User: The target is a bacterial PilT protein domain protein.

Target sequence: MIAVDTNILVRYAVKDDRNQAALATDFLARNRCFVLKTVLIELAWVLSSSAGYNLPRENVHERLLHILGLPDIETEDAAHVAQALTWYAEGMDFADALHLAGSVELAGLATFDRKFVATAEKLDAVPSVLLVR

Starting minibinder: GISPRALEGLEQIKKLSKKMVKILEKGKELSQEIINEFKSIGNKILIEVKKEKDPKIKEEIKKKYREHTWGVHDLTGNEEVLNFFFDLKIKMNQ

Model: All structures and binding effects here are computed predictions, not laboratory measurements.

User: The binder's Leu82, in helix 4, rests against the target's Glu62, Leu65 and His66. With lysine in its place, is binding tightened or loosened?

Model: Loosened, by the look of the prediction. No reliable pose emerges, perhaps because a charge is poorly tolerated where leucine makes nonpolar contact. The starting design stays as the template, the best so far, on which each variant is built.

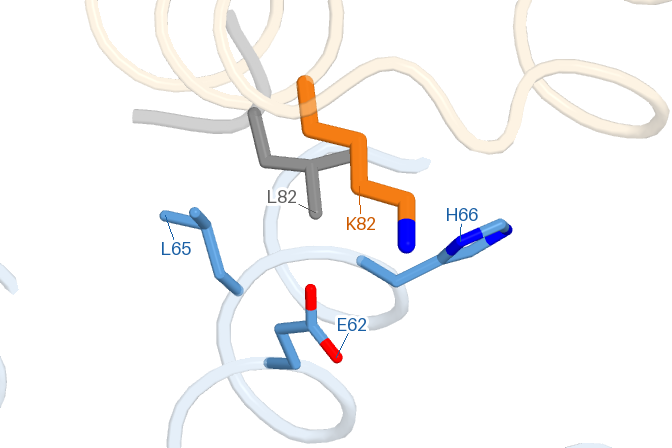
Lysine (orange) in place of binder Leu82 (gray), with target Glu62, Leu65 and His66 (blue). Throughout, dashed lines are the polar contacts of just the one model drawn; the description keeps to bonds found in a majority of the models.

User: Binder Lys89, in helix 4, hydrogen-bonds to the target backbone at Leu68, Leu70 and Ile73. Does arginine in its place compromise recognition?

Model: Yes, predicted recognition is compromised, and the binder's placement becomes uncertain. Arginine keeps the charge, but its broad, flat tip may not fit backbone oxygens gathered around lysine's compact one.

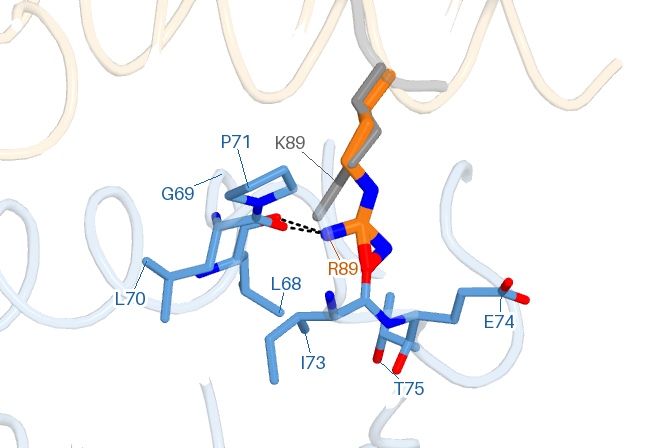
Arginine in place of Lys89, with target Leu68, Leu70 and Ile73.

User: Binder Phe86, in helix 4, nestles against target Leu68, Val81, Ala82 and Leu85. Had isoleucine stood there, would the binder hold on more firmly?

Model: No, less firmly, according to the prediction, which offers no dependable complex. Isoleucine is shorter and branches next to the backbone, so it probably fits this hydrophobic patch poorly.

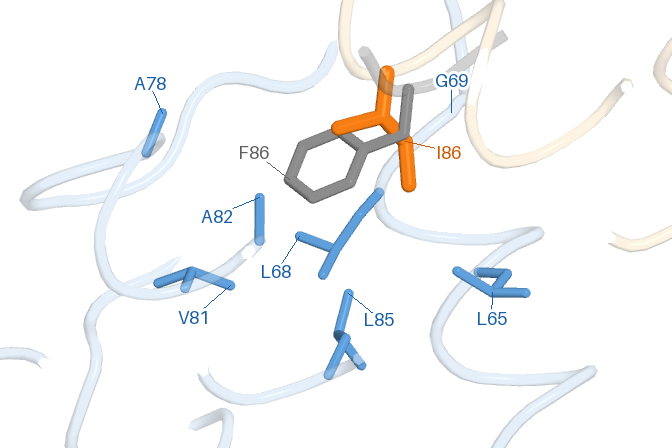
Isoleucine in place of Phe86, with target Leu68, Val81, Ala82 and Leu85.

User: Might valine in place of Lys89, which bonds to the target backbone, make this a weaker binder?

Model: Yes, a weaker binder is predicted, with no settled pose. Valine's side chain cannot donate hydrogen bonds, a likely cause.

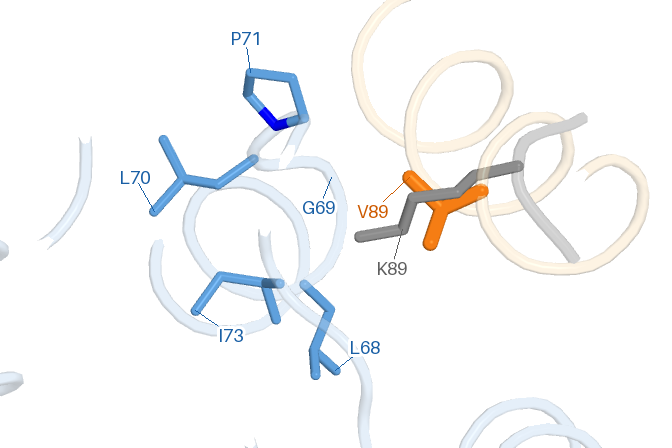
Valine in place of Lys89, with target Leu68, Leu70 and Ile73.

User: Gly77, in a binder loop, just grazes target Glu62. With leucine in its place, is binding tightened or loosened?

Model: Loosened, as modelled. There are no trustworthy new contacts to read, but the loop may need glycine's small size or backbone freedom.

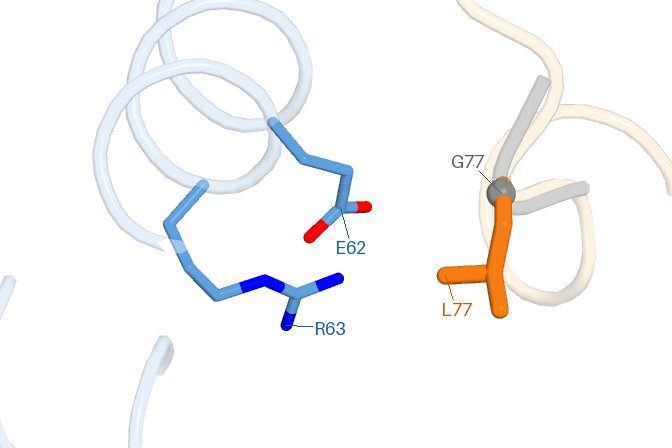
Leucine in place of Gly77, with target Glu62 and Arg63.

User: Binder Asn83, in helix 4, leans on target Leu65. Does histidine in its place compromise recognition?

Model: No, predicted recognition is essentially unaffected. Histidine meets the same leucine and seems to add nothing, so the template keeps asparagine.

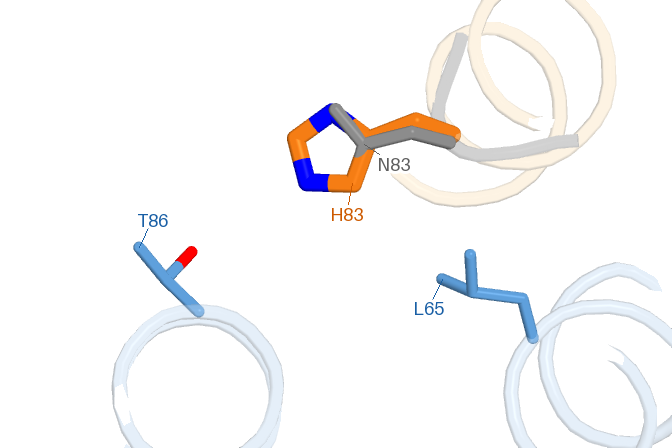
Histidine in place of Asn83, with target Leu65 and Thr86.

User: Binder Lys19, in helix 1, has no consistent contact with the target. Had it been glutamate, would the binder hold on more firmly?

Model: No, about as firmly as before, by the prediction. Glutamate makes no lasting contact either, which probably explains why reversing the charge matters little. Lysine stays.

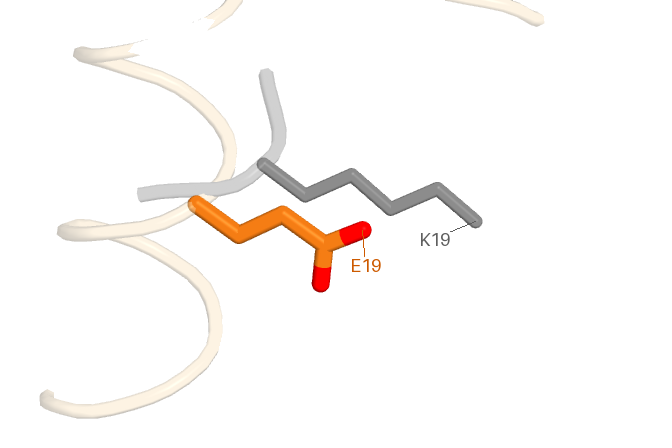
Glutamate in place of Lys19, with no target residue near enough to draw.

User: I wonder whether histidine in place of Phe86, on the target's patch around Leu68 and Val81, makes a weaker binder.

Model: Yes, it is expected to be weaker, and no clear docking is found. Histidine retains a ring, but presumably one too polar for these hydrocarbon neighbours.

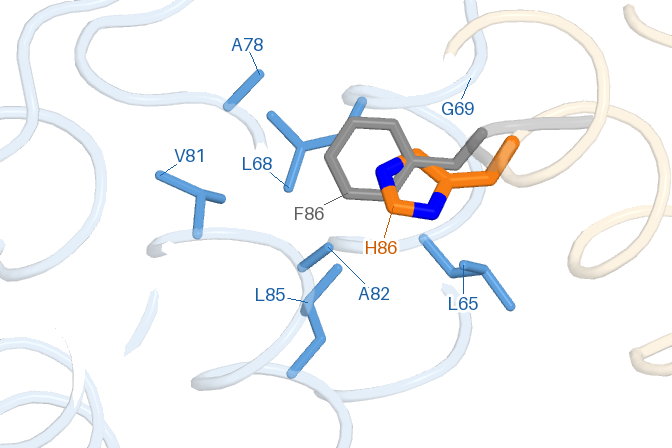
Histidine in place of Phe86, with target Leu68, Val81, Ala82 and Leu85.

User: With methionine in place of Lys89, the binder's link to the backbone around target Leu70, is binding tightened or loosened?

Model: Loosened, the prediction suggests, leaving the pose in doubt. Methionine has much of lysine's reach without its charged amino group, so length alone appears insufficient.

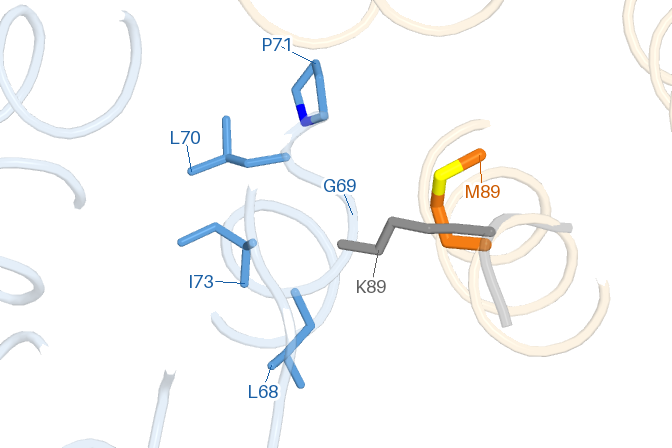
Methionine in place of Lys89, with target Leu68, Leu70 and Ile73.

User: Binder Ile90, in helix 4, sits against target Ala78. Does tryptophan in its place compromise recognition?

Model: Yes, computed recognition suffers, and the binder cannot be placed reliably. The double ring may be too bulky where the two helices meet.

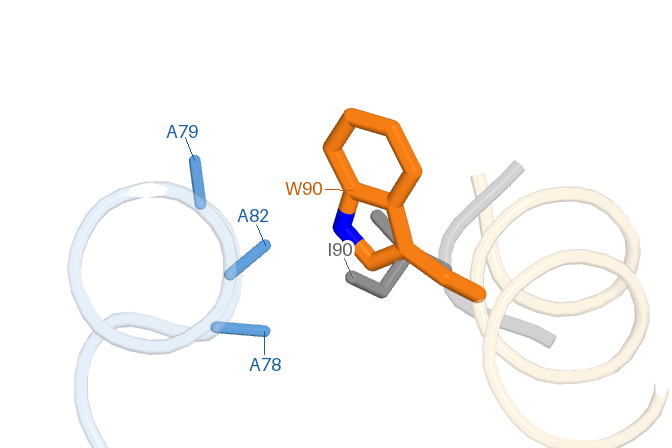
Tryptophan in place of Ile90, with target Ala78, Ala79 and Ala82.

User: Binder Glu79, in helix 4, hydrogen-bonds to target His61. Had threonine taken its place, would the binder hold on more firmly?

Model: Yes, far more firmly in the prediction. Threonine trades that bond for packing against target His61, Glu62 and Leu65. A compact, neutral side chain probably fits more closely and may also relieve repulsion from Glu62. This variant becomes the template.

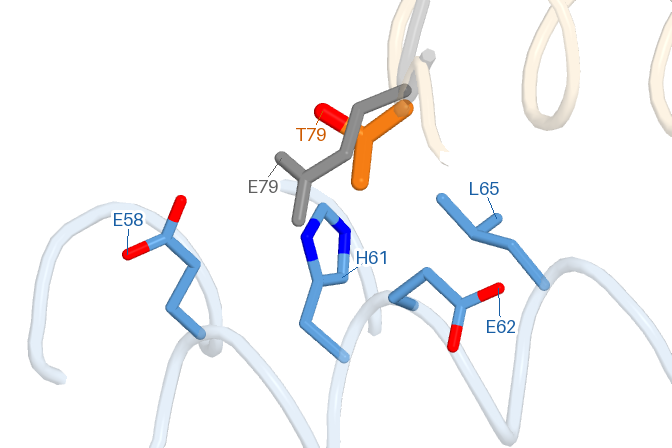
Threonine in place of Glu79, with target Glu58, His61, Glu62 and Leu65.

User: Binder Arg66, in helix 3, lies against target Pro71. Might tyrosine in its place make a weaker binder?

Model: Not weaker; predicted to be stronger, in fact. Tyrosine also lies on Pro71, while binder Trp70 loses its contact with that proline. Aromatic rings stack well on proline, which may explain the gain. The mutation joins the template.

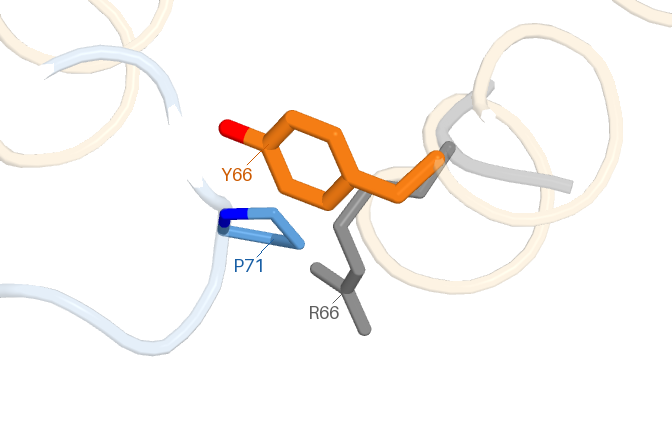
Tyrosine in place of Arg66, with target Pro71.

User: In this template, Phe86 touches target Leu68, Thr75, Val81, Ala82 and Leu85. With threonine in its place, is binding tightened or loosened?

Model: Greatly loosened, as modelled, with no convincing bound arrangement. Small, polar threonine probably leaves the hydrophobic patch poorly covered. Phenylalanine stays.

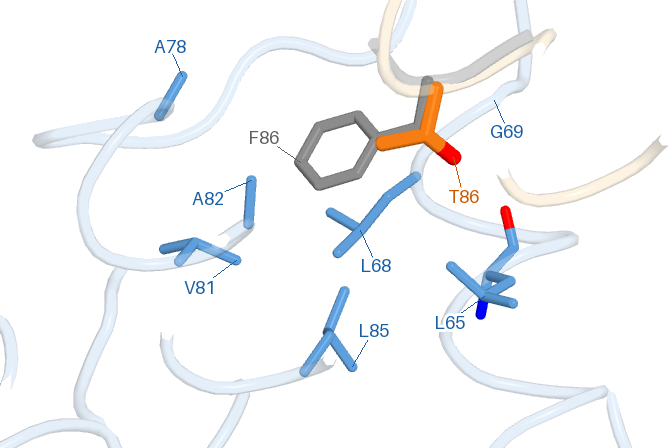
Threonine in place of Phe86, with target Leu68, Val81, Ala82 and Leu85.

User: Binder Asp87, in helix 4, makes no regular target contact. Does isoleucine in its place compromise recognition?

Model: No, predicted recognition improves. Isoleucine only brushes target Ala82, which hardly explains the gain, though removing a charge beside the hydrophobic patch or steadying the helix might help. The template takes this mutation.

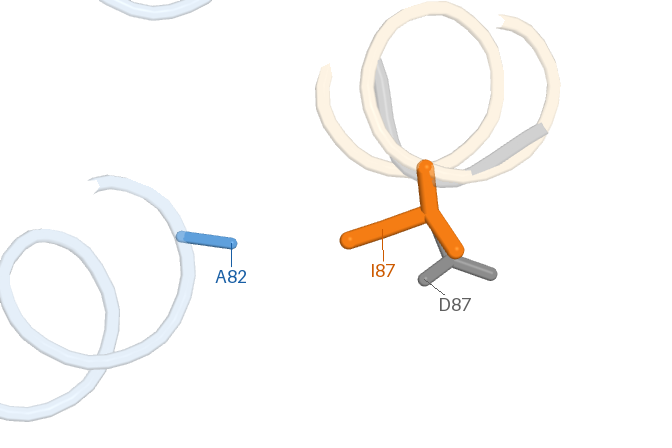
Isoleucine in place of Asp87, with target Ala82.

User: Had leucine replaced Phe86 on the patch around target Leu68 and Leu85, would the binder hold on more firmly?

Model: No, the modelled hold is about as firm as before. Leucine touches target Leu68, Gly69 and Ala82. It is nonpolar and branches farther out than isoleucine, so shape and hydrophobicity may matter more than a ring, although isoleucine was tried on an earlier template. Phe86 is retained.

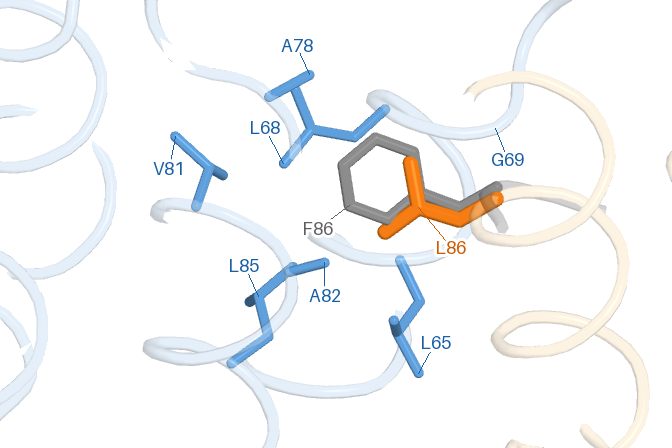
Leucine in place of Phe86, with target Leu68, Gly69 and Ala82.

User: Binder Trp70, in helix 3, now has no persistent target contact. I wonder whether alanine in its place makes a weaker binder.

Model: Not weaker; the prediction is stronger. Alanine also lacks a steady partner, so contacts do not explain this, though its preference for helices may contribute. Ala70 enters the template.

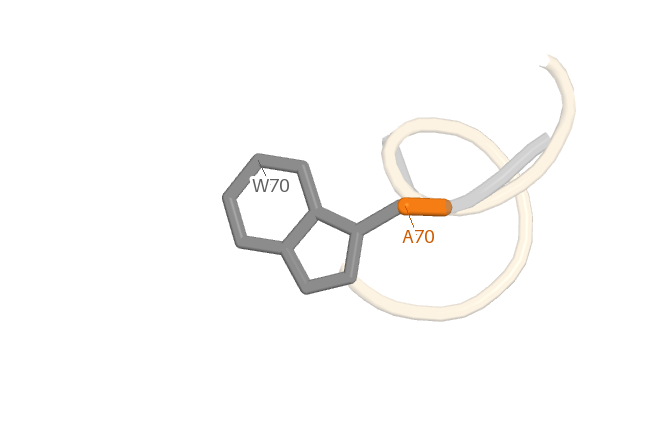
Alanine in place of Trp70, with no target residue near enough to draw.

User: Binder Leu82 still rests on target Glu62, Leu65 and His66. With tyrosine in its place, is binding tightened or loosened?

Model: Much loosened, by the look of the prediction. Tyrosine reaches the same residues, but binder Thr79 loses its packing against target His61 and Leu65. The larger ring may wedge the helices apart, and the template keeps leucine.

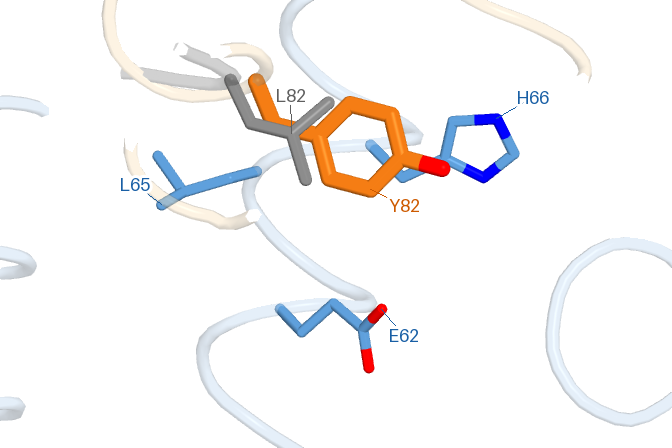
Tyrosine in place of Leu82, with target Glu62, Leu65 and His66.

User: Which design ranks best overall?

Model: The one combining Tyr66, Ala70, Thr79 and Ile87, which is predicted to bind far better than the start.

Its sequence: GISPRALEGLEQIKKLSKKMVKILEKGKELSQEIINEFKSIGNKILIEVKKEKDPKIKEEIKKKYYEHTAGVHDLTGNTEVLNFFFILKIKMNQ

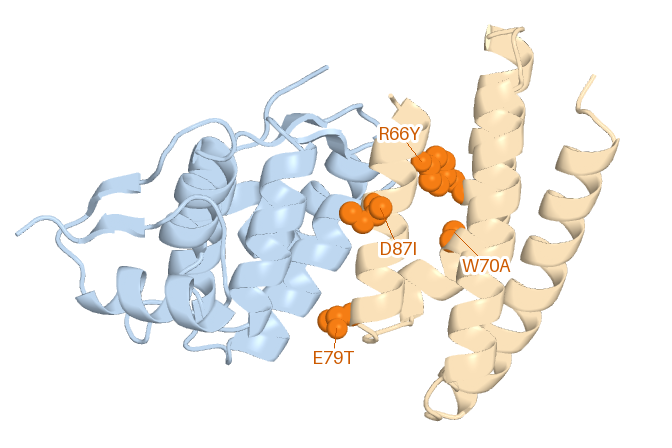
The whole final complex, with the target pale blue, the binder pale orange and side chains that differ from the start as orange spheres.

User: What does this target want from a binder?

Model: The predictions favor a closely fitted, mostly nonpolar face on binder helix 4, anchored by Lys89 bonding to the target backbone at Leu68, Leu70 and Ile73. They favor phenylalanine or leucine at binder position 86 for the hydrophobic patch, with Leu82 and compact, neutral Thr79 against the target helix bearing Glu62 and Leu65. Isoleucine suits binder positions 87 and 90, while 83 accepts asparagine or histidine.

On binder helix 3, they favor Tyr66 against target Pro71, and alanine over tryptophan at position 70. Binder His73 bonds to the backbone of target His66, though no variant tests its importance.

They disfavor arginine, methionine or valine at binder position 89, polar side chains or those branched next to the backbone at 86, lysine at 82, glutamate at 79, large rings at 82 or 90, and leucine in place of the loop's Gly77.